# Tuning a minibinder against a bacterial conjugal transfer protein

The target is a conjugal transfer protein from bacteria. Its site includes helical residues such as Gln36, Gln46, Ile49, Lys50 and Lys54, along with loops carrying Lys58 and the last residues, Leu100 to Gly102.

Target sequence: MKKTVIAAAVLCMAAGANLPAKADEPCNMTLCMWGQVSGADKDGCQSQIKKFFKKQVKKKGSFLPDHTADARKDMLMQECPASMAPAQFINDIIKKFGRLKG

Starting binder, 91 residues: GYEVVKALRAKINGKEYKAELSVDEDGDVWLSIYDENGNIIFMQEDEKYGKINPKDAKKITVTEDMKEEVRKNFPIPEGESLEVEIEEVEQ

Predicted starting complex, target first:
């Protein structure tokens, strides 16, 4: 079973680039939302996608699209530091989905 | 996560979209509408249903409140009335 440790470490390094991240990895929400931008497989991502859309800014019950986009961008940047993934992923997510109420 | 409870077909100004009712891990009810490529164009939590126990998930239905949220928030040209029909897909 000693070789399993080596394979697990290699898998962790490789898996983050190709599939939605597992719940315990950084960038999980960002990678799931990037999948929505790129049209990738959505398995295992729906709870993260719903968390993204639950982040909303309102004033007296009125939805504020620009403030919501900013809050969502901040949430993704906190979850996925620039050292972990290109900032372009977050920018593209916010461009497409950041101002949508849902 | 979540559970898709019902497959739906949404017809919005004559154009058909795939849609779903689902319940997330917190028990919140969602309406989702997808474009022809499977991308999300509408996904809102329905606040009036409240929290749903997993055993009651199959009892949820499309409500008029959900249709009204689509009318308010679906991305369409300004000034047009939205005709929204949402039907359950037969199994």
């Amino acid at each position: 079973m000693k070789k399993t440790v080596i394979a697990a470490a290699v898998l962790c390094m490789a898996a983050g680039a190709n599939l939605p991240a597992k719940a315990d990895e950084p960038c999980n929400m960002t990678l799931c939302m990037w999948g929505q931008v790129s049209g990738a497989d959505k398995d295992g991502c729906q709870s993260q996608i719903k968390k993204f859309f639950k982040k909303q800014v309102k004033k007296k019950g009125s939805f504020l699209p620009d403030h919501t986009a900013d809050a969502r961008k901040d949430m993704l940047m906190q979850e996925c530091p620039a050292s972990m993934a290109p900032a372009q992923f977050i920018n593209d997510i916010i461009k497409k989905f950041g101002r949508l109420k849902g | 996560g979540y559970e898709v409870v019902k497959a739906l077909r949404a017809k919005i100004n004559g154009k058909e979209y795939k849609a779903e009712l689902s319940v997330d891990e917190d028990g919140d009810v969602w309406l989702s509408i997808y474009d022809e490529n499977g991308n999300i164009i509408f996904m809102q939590e329905d606040e009036k249903y409240g929290k749903i126990n997993p055993k009651d998930a199959k009892k949820i239905t499309v409500t008029e409140d959900m249709k009204e949220e689509v009318r308010k928030n679906f991305p369409i040209p300004e000034g047009e009335s939205l005709e929204v029909e949402i039907e359950e897909v037969e199994q």

Nothing here is measured: every structure and outcome is computed. Each variant alters the best binder so far, called the incumbent.

## Variant 1

The starting binder has no dependable pose. Can a variant with valine in place of Ile40 and leucine in place of Pro75 out-bind it?

Prediction: Yes, and it becomes the incumbent. Val40 rests against target Gln36 and makes a backbone hydrogen bond to it, while Leu75 finds no lasting partner. Either substitution could be responsible.

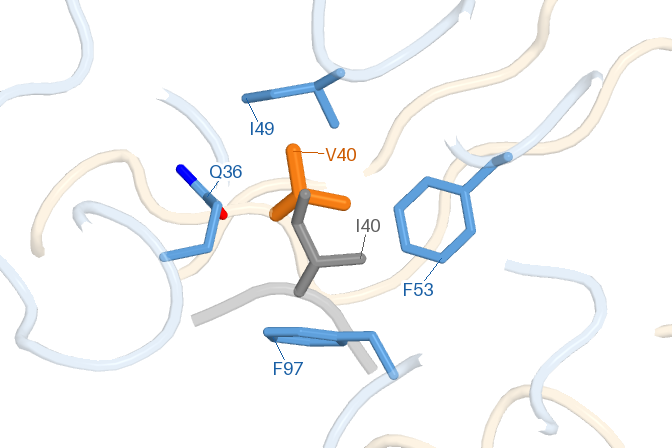
Valine replacing Ile40 near target Gln36, Ile49, Phe53 and Phe97, with the old side chain gray, the new orange and the target blue. Each close-up shows one of several predicted models, with close polar atoms joined by dashes; the discussion ignores those that don't recur across predictions.

## Variant 2

Does serine in place of Asn37, with leucine in place of Gly38, strengthen the hold? Neither original loop residue steadily touches the target.

Prediction: No, binding gets far weaker. No reliable pose remains, perhaps because the loop needs glycine's flexibility.

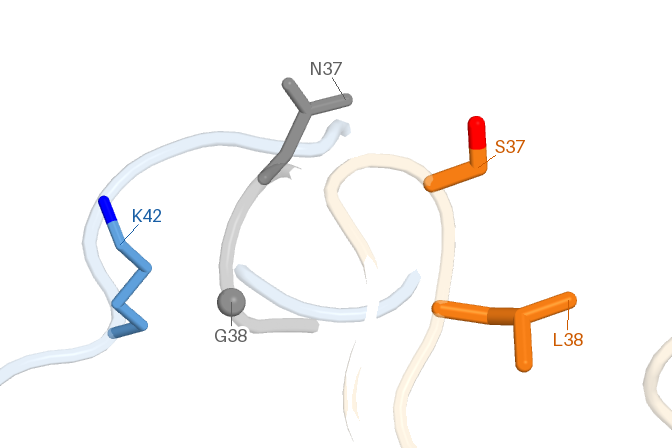
Ser37 and Leu38 near target Lys42, overlaid on the earlier pose.

## Variant 3

Binder Ser22 hydrogen-bonds to target Lys50, while binder Ile86 has no steady contact. Would valine in place of each help or hurt?

Prediction: Hurt, badly. The pose becomes uncertain, plausibly because valine lacks serine's hydrogen-bonding hydroxyl.

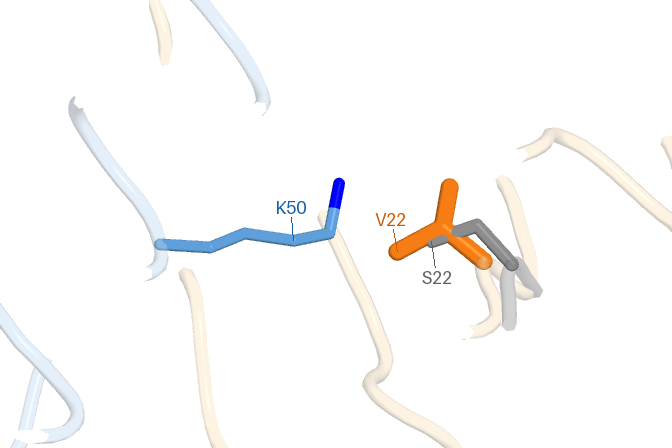
Valine replacing Ser22 near target Lys50, overlaid on the earlier pose.

## Variant 4

Binder Tyr2 lies against target Gln46 and Ser47, hydrogen-bonding to the former; binder Glu45 grazes target Lys54. Can a variant with aspartate in place of Tyr2 and methionine in place of Glu45 out-bind the incumbent?

Prediction: Yes, and both substitutions carry forward. Met45 lies along target Lys54, whose hydrocarbon stem may suit methionine. Asp2 has no steady contact here, and binder Glu69 loses its hydrogen bonds to the backbone of target Lys101 and Gly102.

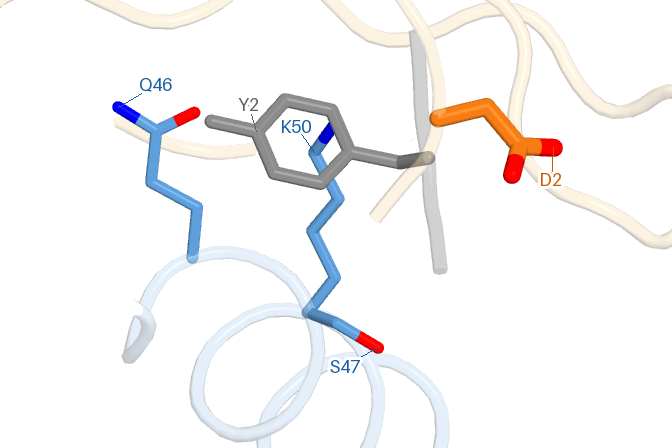
Aspartate replacing Tyr2 near target Gln46, Ser47 and Lys50.

## Variant 5

On the binder's strands, Ser32 brushes target Lys50 and Gln44 rests on target Lys101 and Gly102. Does aspartate in place of Ser32, with asparagine in place of Gln44, tighten the grip?

Prediction: No, binding weakens. Asp32 forms a salt bridge with target Lys50, but the shorter Asn44 hardly reaches its partners, which may outweigh that gain.

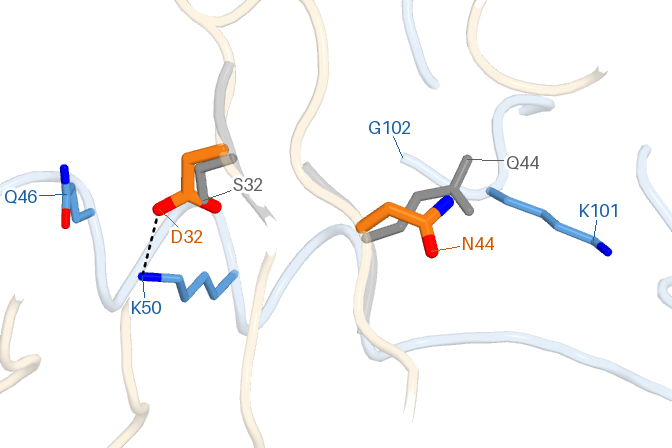
Asp32 and Asn44 with target Gln46, Lys50, Lys101 and Gly102.

## Variant 6

Would serine in place of Gly1 and tyrosine in place of Glu47 help or hurt? Gly1 has no regular partner; Glu47 forms a salt bridge with target Lys58.

Prediction: Hurt. Ser1 stays unengaged, and Tyr47 hydrogen-bonds to target Gln56, probably a poor trade for a charge pair.

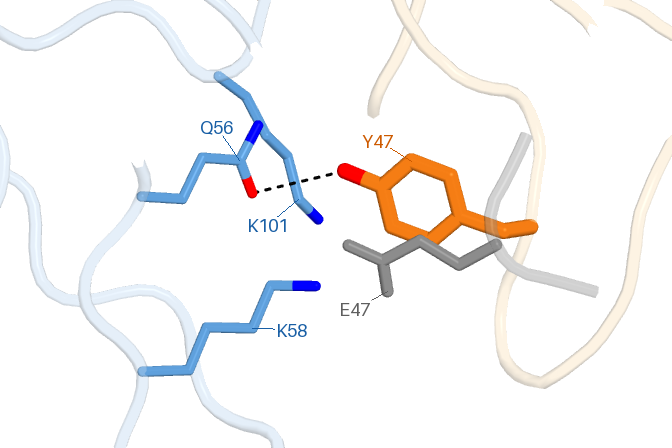
Tyrosine replacing Glu47 near target Gln56, Lys58 and Lys101.

## Variant 7

Take valine in place of both Ile52 and Phe74, and aspartate in place of Glu80, all loop positions without steady target contact. Can this variant out-bind the incumbent?

Prediction: Yes, and it takes over. The new residues remain unengaged, but binder Val40 now meets target Ile49 and binder Leu75 meets target Leu100, while binder Trp30 leaves target Phe53. The benefit appears indirect.

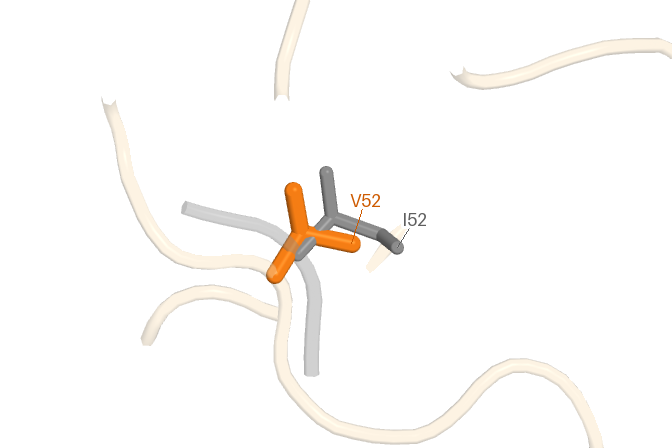
Valine replacing Ile52, with no target residue close enough to draw.

## Variant 8

Binder Asp24 pairs with target Lys54; binder Asn37 and Glu69 skim target Asp41 and Lys101, respectively. Do tryptophan in place of Asp24, arginine in place of Asn37 and glutamine in place of Glu69 strengthen the hold?

Prediction: No, it weakens greatly. The binder has no settled pose; exchanging a salt bridge for a bulky ring is one likely cause.

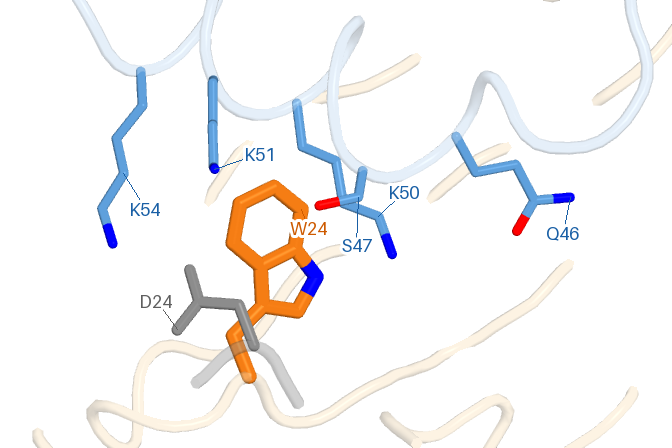
Trp24 near target Lys50, Lys51 and Lys54, overlaid on the earlier pose.

## Variant 9

Binder Asp2 now touches target Ser47 and forms a salt bridge with target Lys50; binder Asp24 and Asp26 pair with target Lys54. Would histidine in place of Asp2 and glutamate in place of the other two help or hurt?

Prediction: Hurt. Those bridges vanish, leaving Glu24 just grazing the lysines. Glutamate keeps the charge, so geometry may matter too.

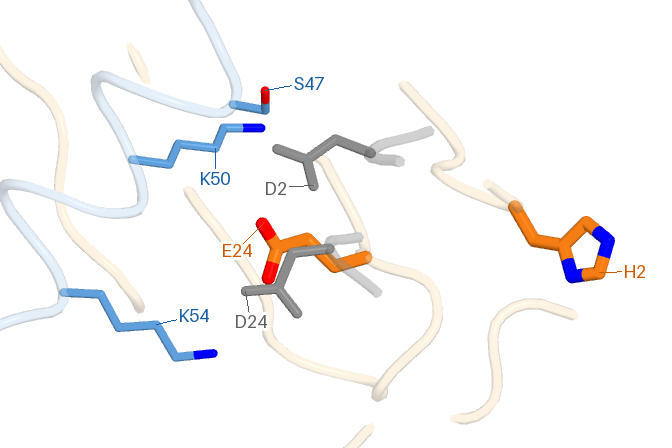
His2 and Glu24 with target Ser47, Lys50 and Lys54.

## Variant 10

From the binder's strands, Trp30 presses on target Lys50 and Lys54, and Met43 on target Ile49 and Lys50. With glutamine in place of Trp30 and leucine in place of Met43, can the variant out-bind the incumbent?

Prediction: No, it falls far short. No convincing pose emerges, suggesting that broad, well-fitted nonpolar contact matters here.

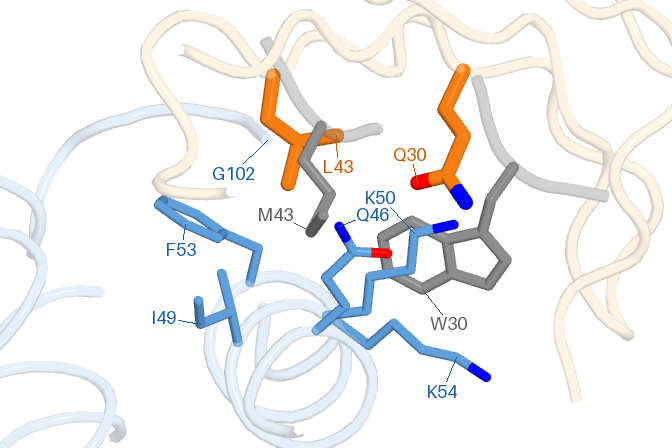
Gln30 and Leu43 with target Ile49, Lys50, Phe53 and Lys54.

## Variant 11

Binder Asp24 and Asp28 pair with target Lys54, and binder Ser32 brushes target Lys50. Do leucine in place of Asp24, lysine in place of Asp28 and asparagine in place of Ser32 strengthen binding?

Prediction: No, it becomes much weaker. The pose is unresolved, probably because target Lys54 loses acidic partners and faces a like charge.

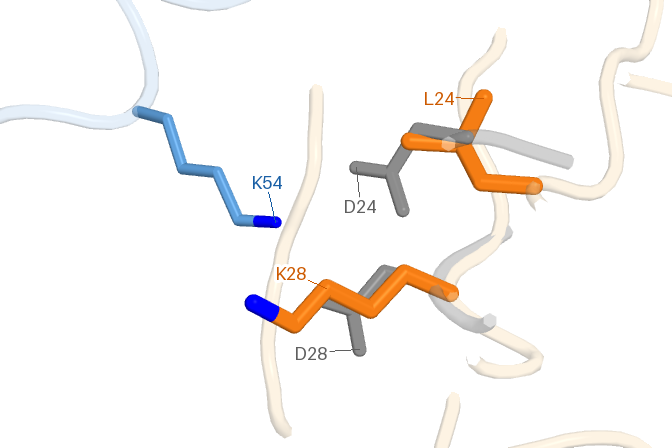
Leu24 and Lys28 near target Lys54, overlaid on the earlier pose.

## Variant 12

Would aspartate in place of Trp30, asparagine in place of Val40 and tyrosine in place of Met43 help or hurt? Together, the originals cover target Gln36, Ile49, Lys50 and Lys54.

Prediction: Hurt, severely. The binder cannot be placed reliably; more polar side chains presumably suit this packing poorly.

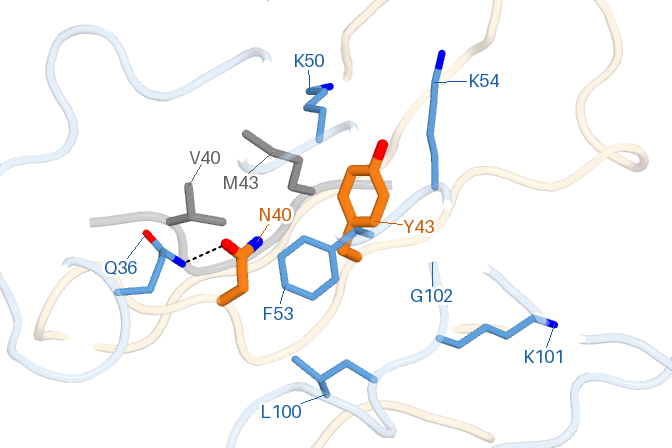
Asn40 and Tyr43 with target Gln36, Lys50, Phe53 and Leu100.

## Variant 13

Binder Gln44 contacts target Lys101 and Gly102; binder Glu83 lacks a steady partner. Can a variant with proline in place of Gln44 and aspartate in place of Glu83 out-bind the incumbent?

Prediction: No, it trails by a wide margin. The pose shifts, Pro44 only skims target Gly102, and binder Val40 leaves target Ile49. Proline, lacking a backbone amide hydrogen, may distort the strand.

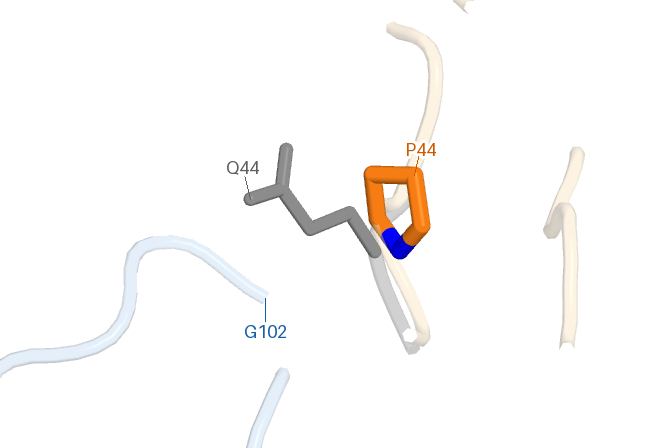
Proline replacing Gln44 near target Gly102, with the old binder overlaid on the new pose.

## Variant 14

Binder Glu20 grazes target Gln46, and binder Asp26 pairs with target Lys54. Does leucine in place of Glu20, with asparagine in place of Asp26, strengthen the hold?

Prediction: No, it weakens sharply. Leu20 has no lasting contact, and Asn26 scarcely meets target Lys54. Asparagine resembles aspartate in shape, so the lost charge is a likely contributor.

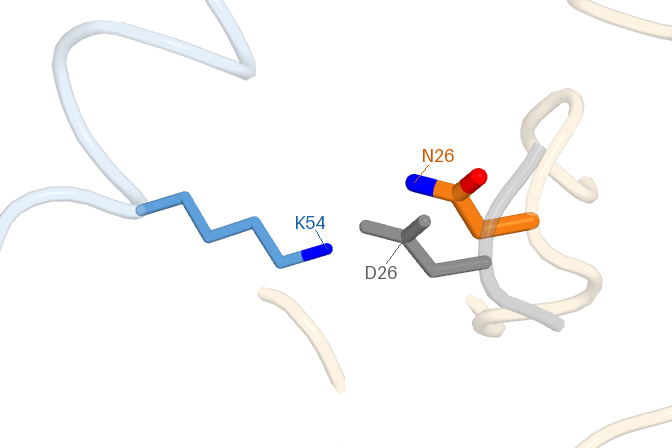
Asparagine replacing Asp26 near target Lys54.

## Variant 15

Would histidine in place of Asn39 and glutamate in place of Gln44 help or hurt? Asn39 sits against target Gly39, and Gln44 against target Lys101 and Gly102.

Prediction: Neither, really, so the incumbent stays. His39 hydrogen-bonds to target Asp41, while Glu44 preserves glutamine's contacts, perhaps because their lengths match.

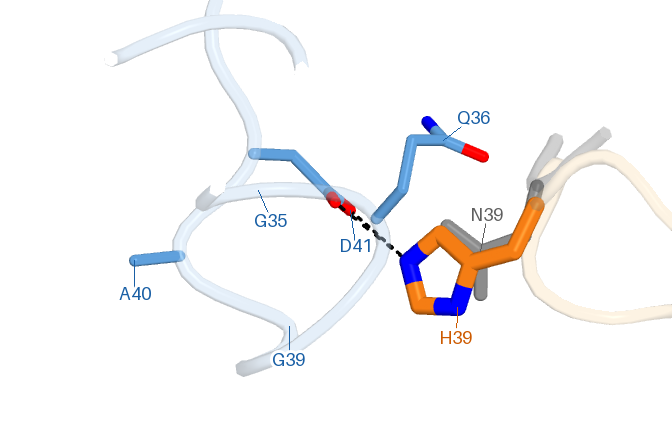
Histidine replacing Asn39 near target Gln36, Gly39 and Asp41.

## Variant 16

Binder Asp26 and Met45 engage target Lys54; binder Asn73 skims target Lys101 and Gly102. With lysine in place of Asp26, aspartate in place of Met45 and serine in place of Asn73, can the variant out-bind the incumbent?

Prediction: No, it falls far short. Asp45 gains a salt bridge to target Lys54, but binder positions 24 and 26 lose theirs. The new acid apparently cannot compensate.

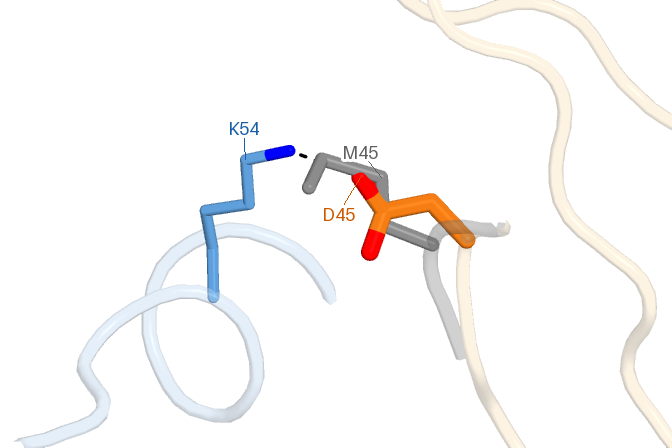
Aspartate replacing Met45 near target Lys54.

## Variant 17

Does asparagine in place of Gln44, with lysine in place of Glu47, strengthen binding? Gln44 contacts the target's tail, and Glu47 pairs with target Lys58.

Prediction: No, it gets far weaker. Asn44 hydrogen-bonds to the backbone of target Gly102, but Lys47 finds no partner, plausibly repelled by target Lys58.

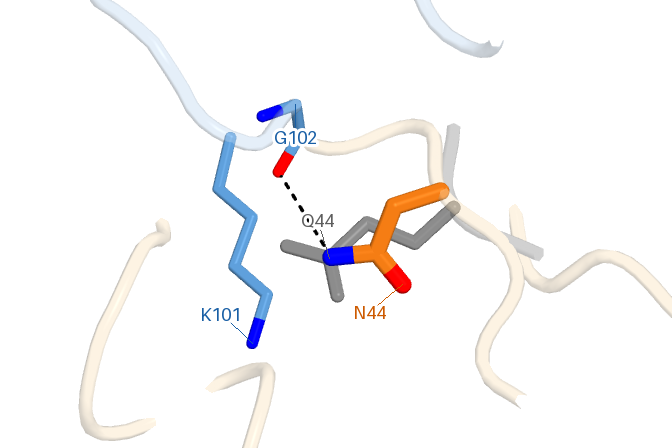
Asparagine replacing Gln44 near target Lys101 and Gly102.

## Variant 18

Binder Glu20 brushes target Gln46, binder Asp28 pairs with target Lys54, and binder Trp30 covers target Lys50 and Lys54. Would arginine in place of Glu20, proline in place of Asp28 and serine in place of Trp30 help or hurt?

Prediction: Hurt, greatly. No trustworthy pose survives, possibly because an acid and a large ring disappear together.

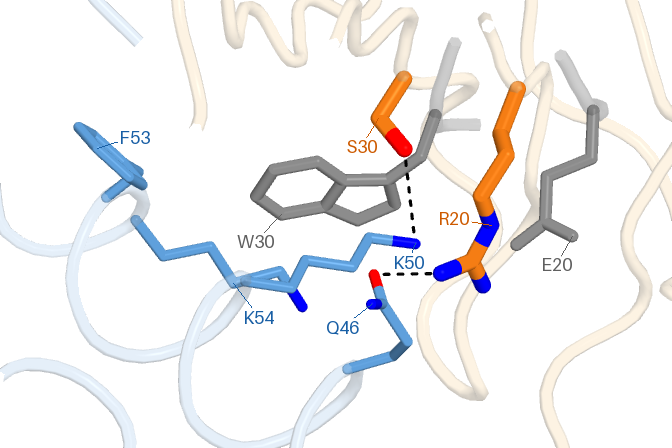
Arg20 and Ser30 with target Gln46, Lys50, Phe53 and Lys54.

## Variant 19

Binder Tyr34 hydrogen-bonds to target Gln46, binder Asn37 grazes target Asp41, and binder Met43 contacts target Ile49 and Lys50. With histidine in place of both Tyr34 and Met43, and tyrosine in place of Asn37, can the variant out-bind the incumbent?

Prediction: No, it lags far behind. The pose is uncertain; histidine may offer neither tyrosine's reach nor methionine's nonpolar flexibility.

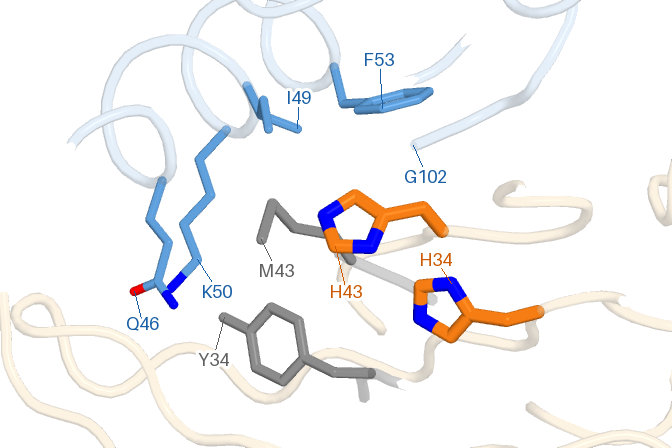
His34 and His43 with target Gln46, Ile49, Lys50 and Phe53.

## What this target wants

Variant 7 is the best overall, with a confidently modelled interface and far better predicted binding than the start. It accumulates Asp2, Val40, Met45, Val52, Val74, Leu75 and Asp80.

Final binder: GDEVVKALRAKINGKEYKAELSVDEDGDVWLSIYDENGNVIFMQMDEKYGKVNPKDAKKITVTEDMKEEVRKNVLIPEGDSLEVEIEEVEQ

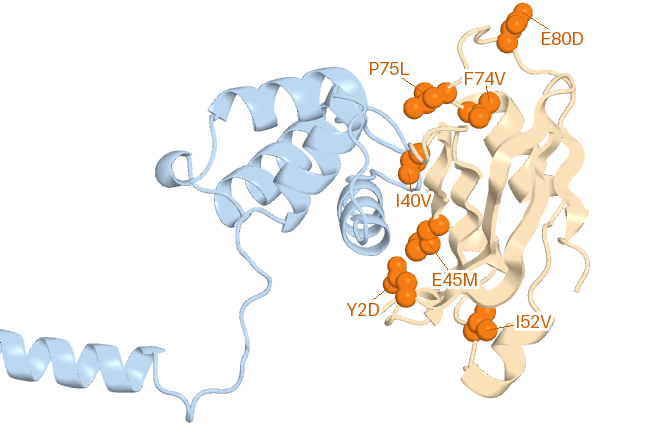
The final complex, with the target pale blue, the binder pale orange and side chains that differ from the start as orange spheres.

The predictions favor acids facing the target's lysines: binder Asp24, Asp26 and Asp28 around target Lys54, binder Asp2 beside target Lys50, and binder Glu47 beside target Lys58.

They also favor nonpolar packing. Binder Trp30, Met43 and Met45 cover target Ile49, Lys50 and Lys54, binder Val40 meets target Gln36 and Ile49, and binder Leu75 meets target Leu100. Binder Ser22 and Tyr34 add hydrogen bonds to target Lys50 and Gln46, and position 44 seems to need glutamine's length to lie along the target's tail.

Because substitutions come in groups, these individual preferences are inferences. The predictions disfavor neutralizing, reversing or lengthening the clustered aspartates, shrinking Trp30, replacing Met43 or Gly38, and putting proline into the binder's strands. They favor keeping the existing network of contacts over buying a new salt bridge at its expense.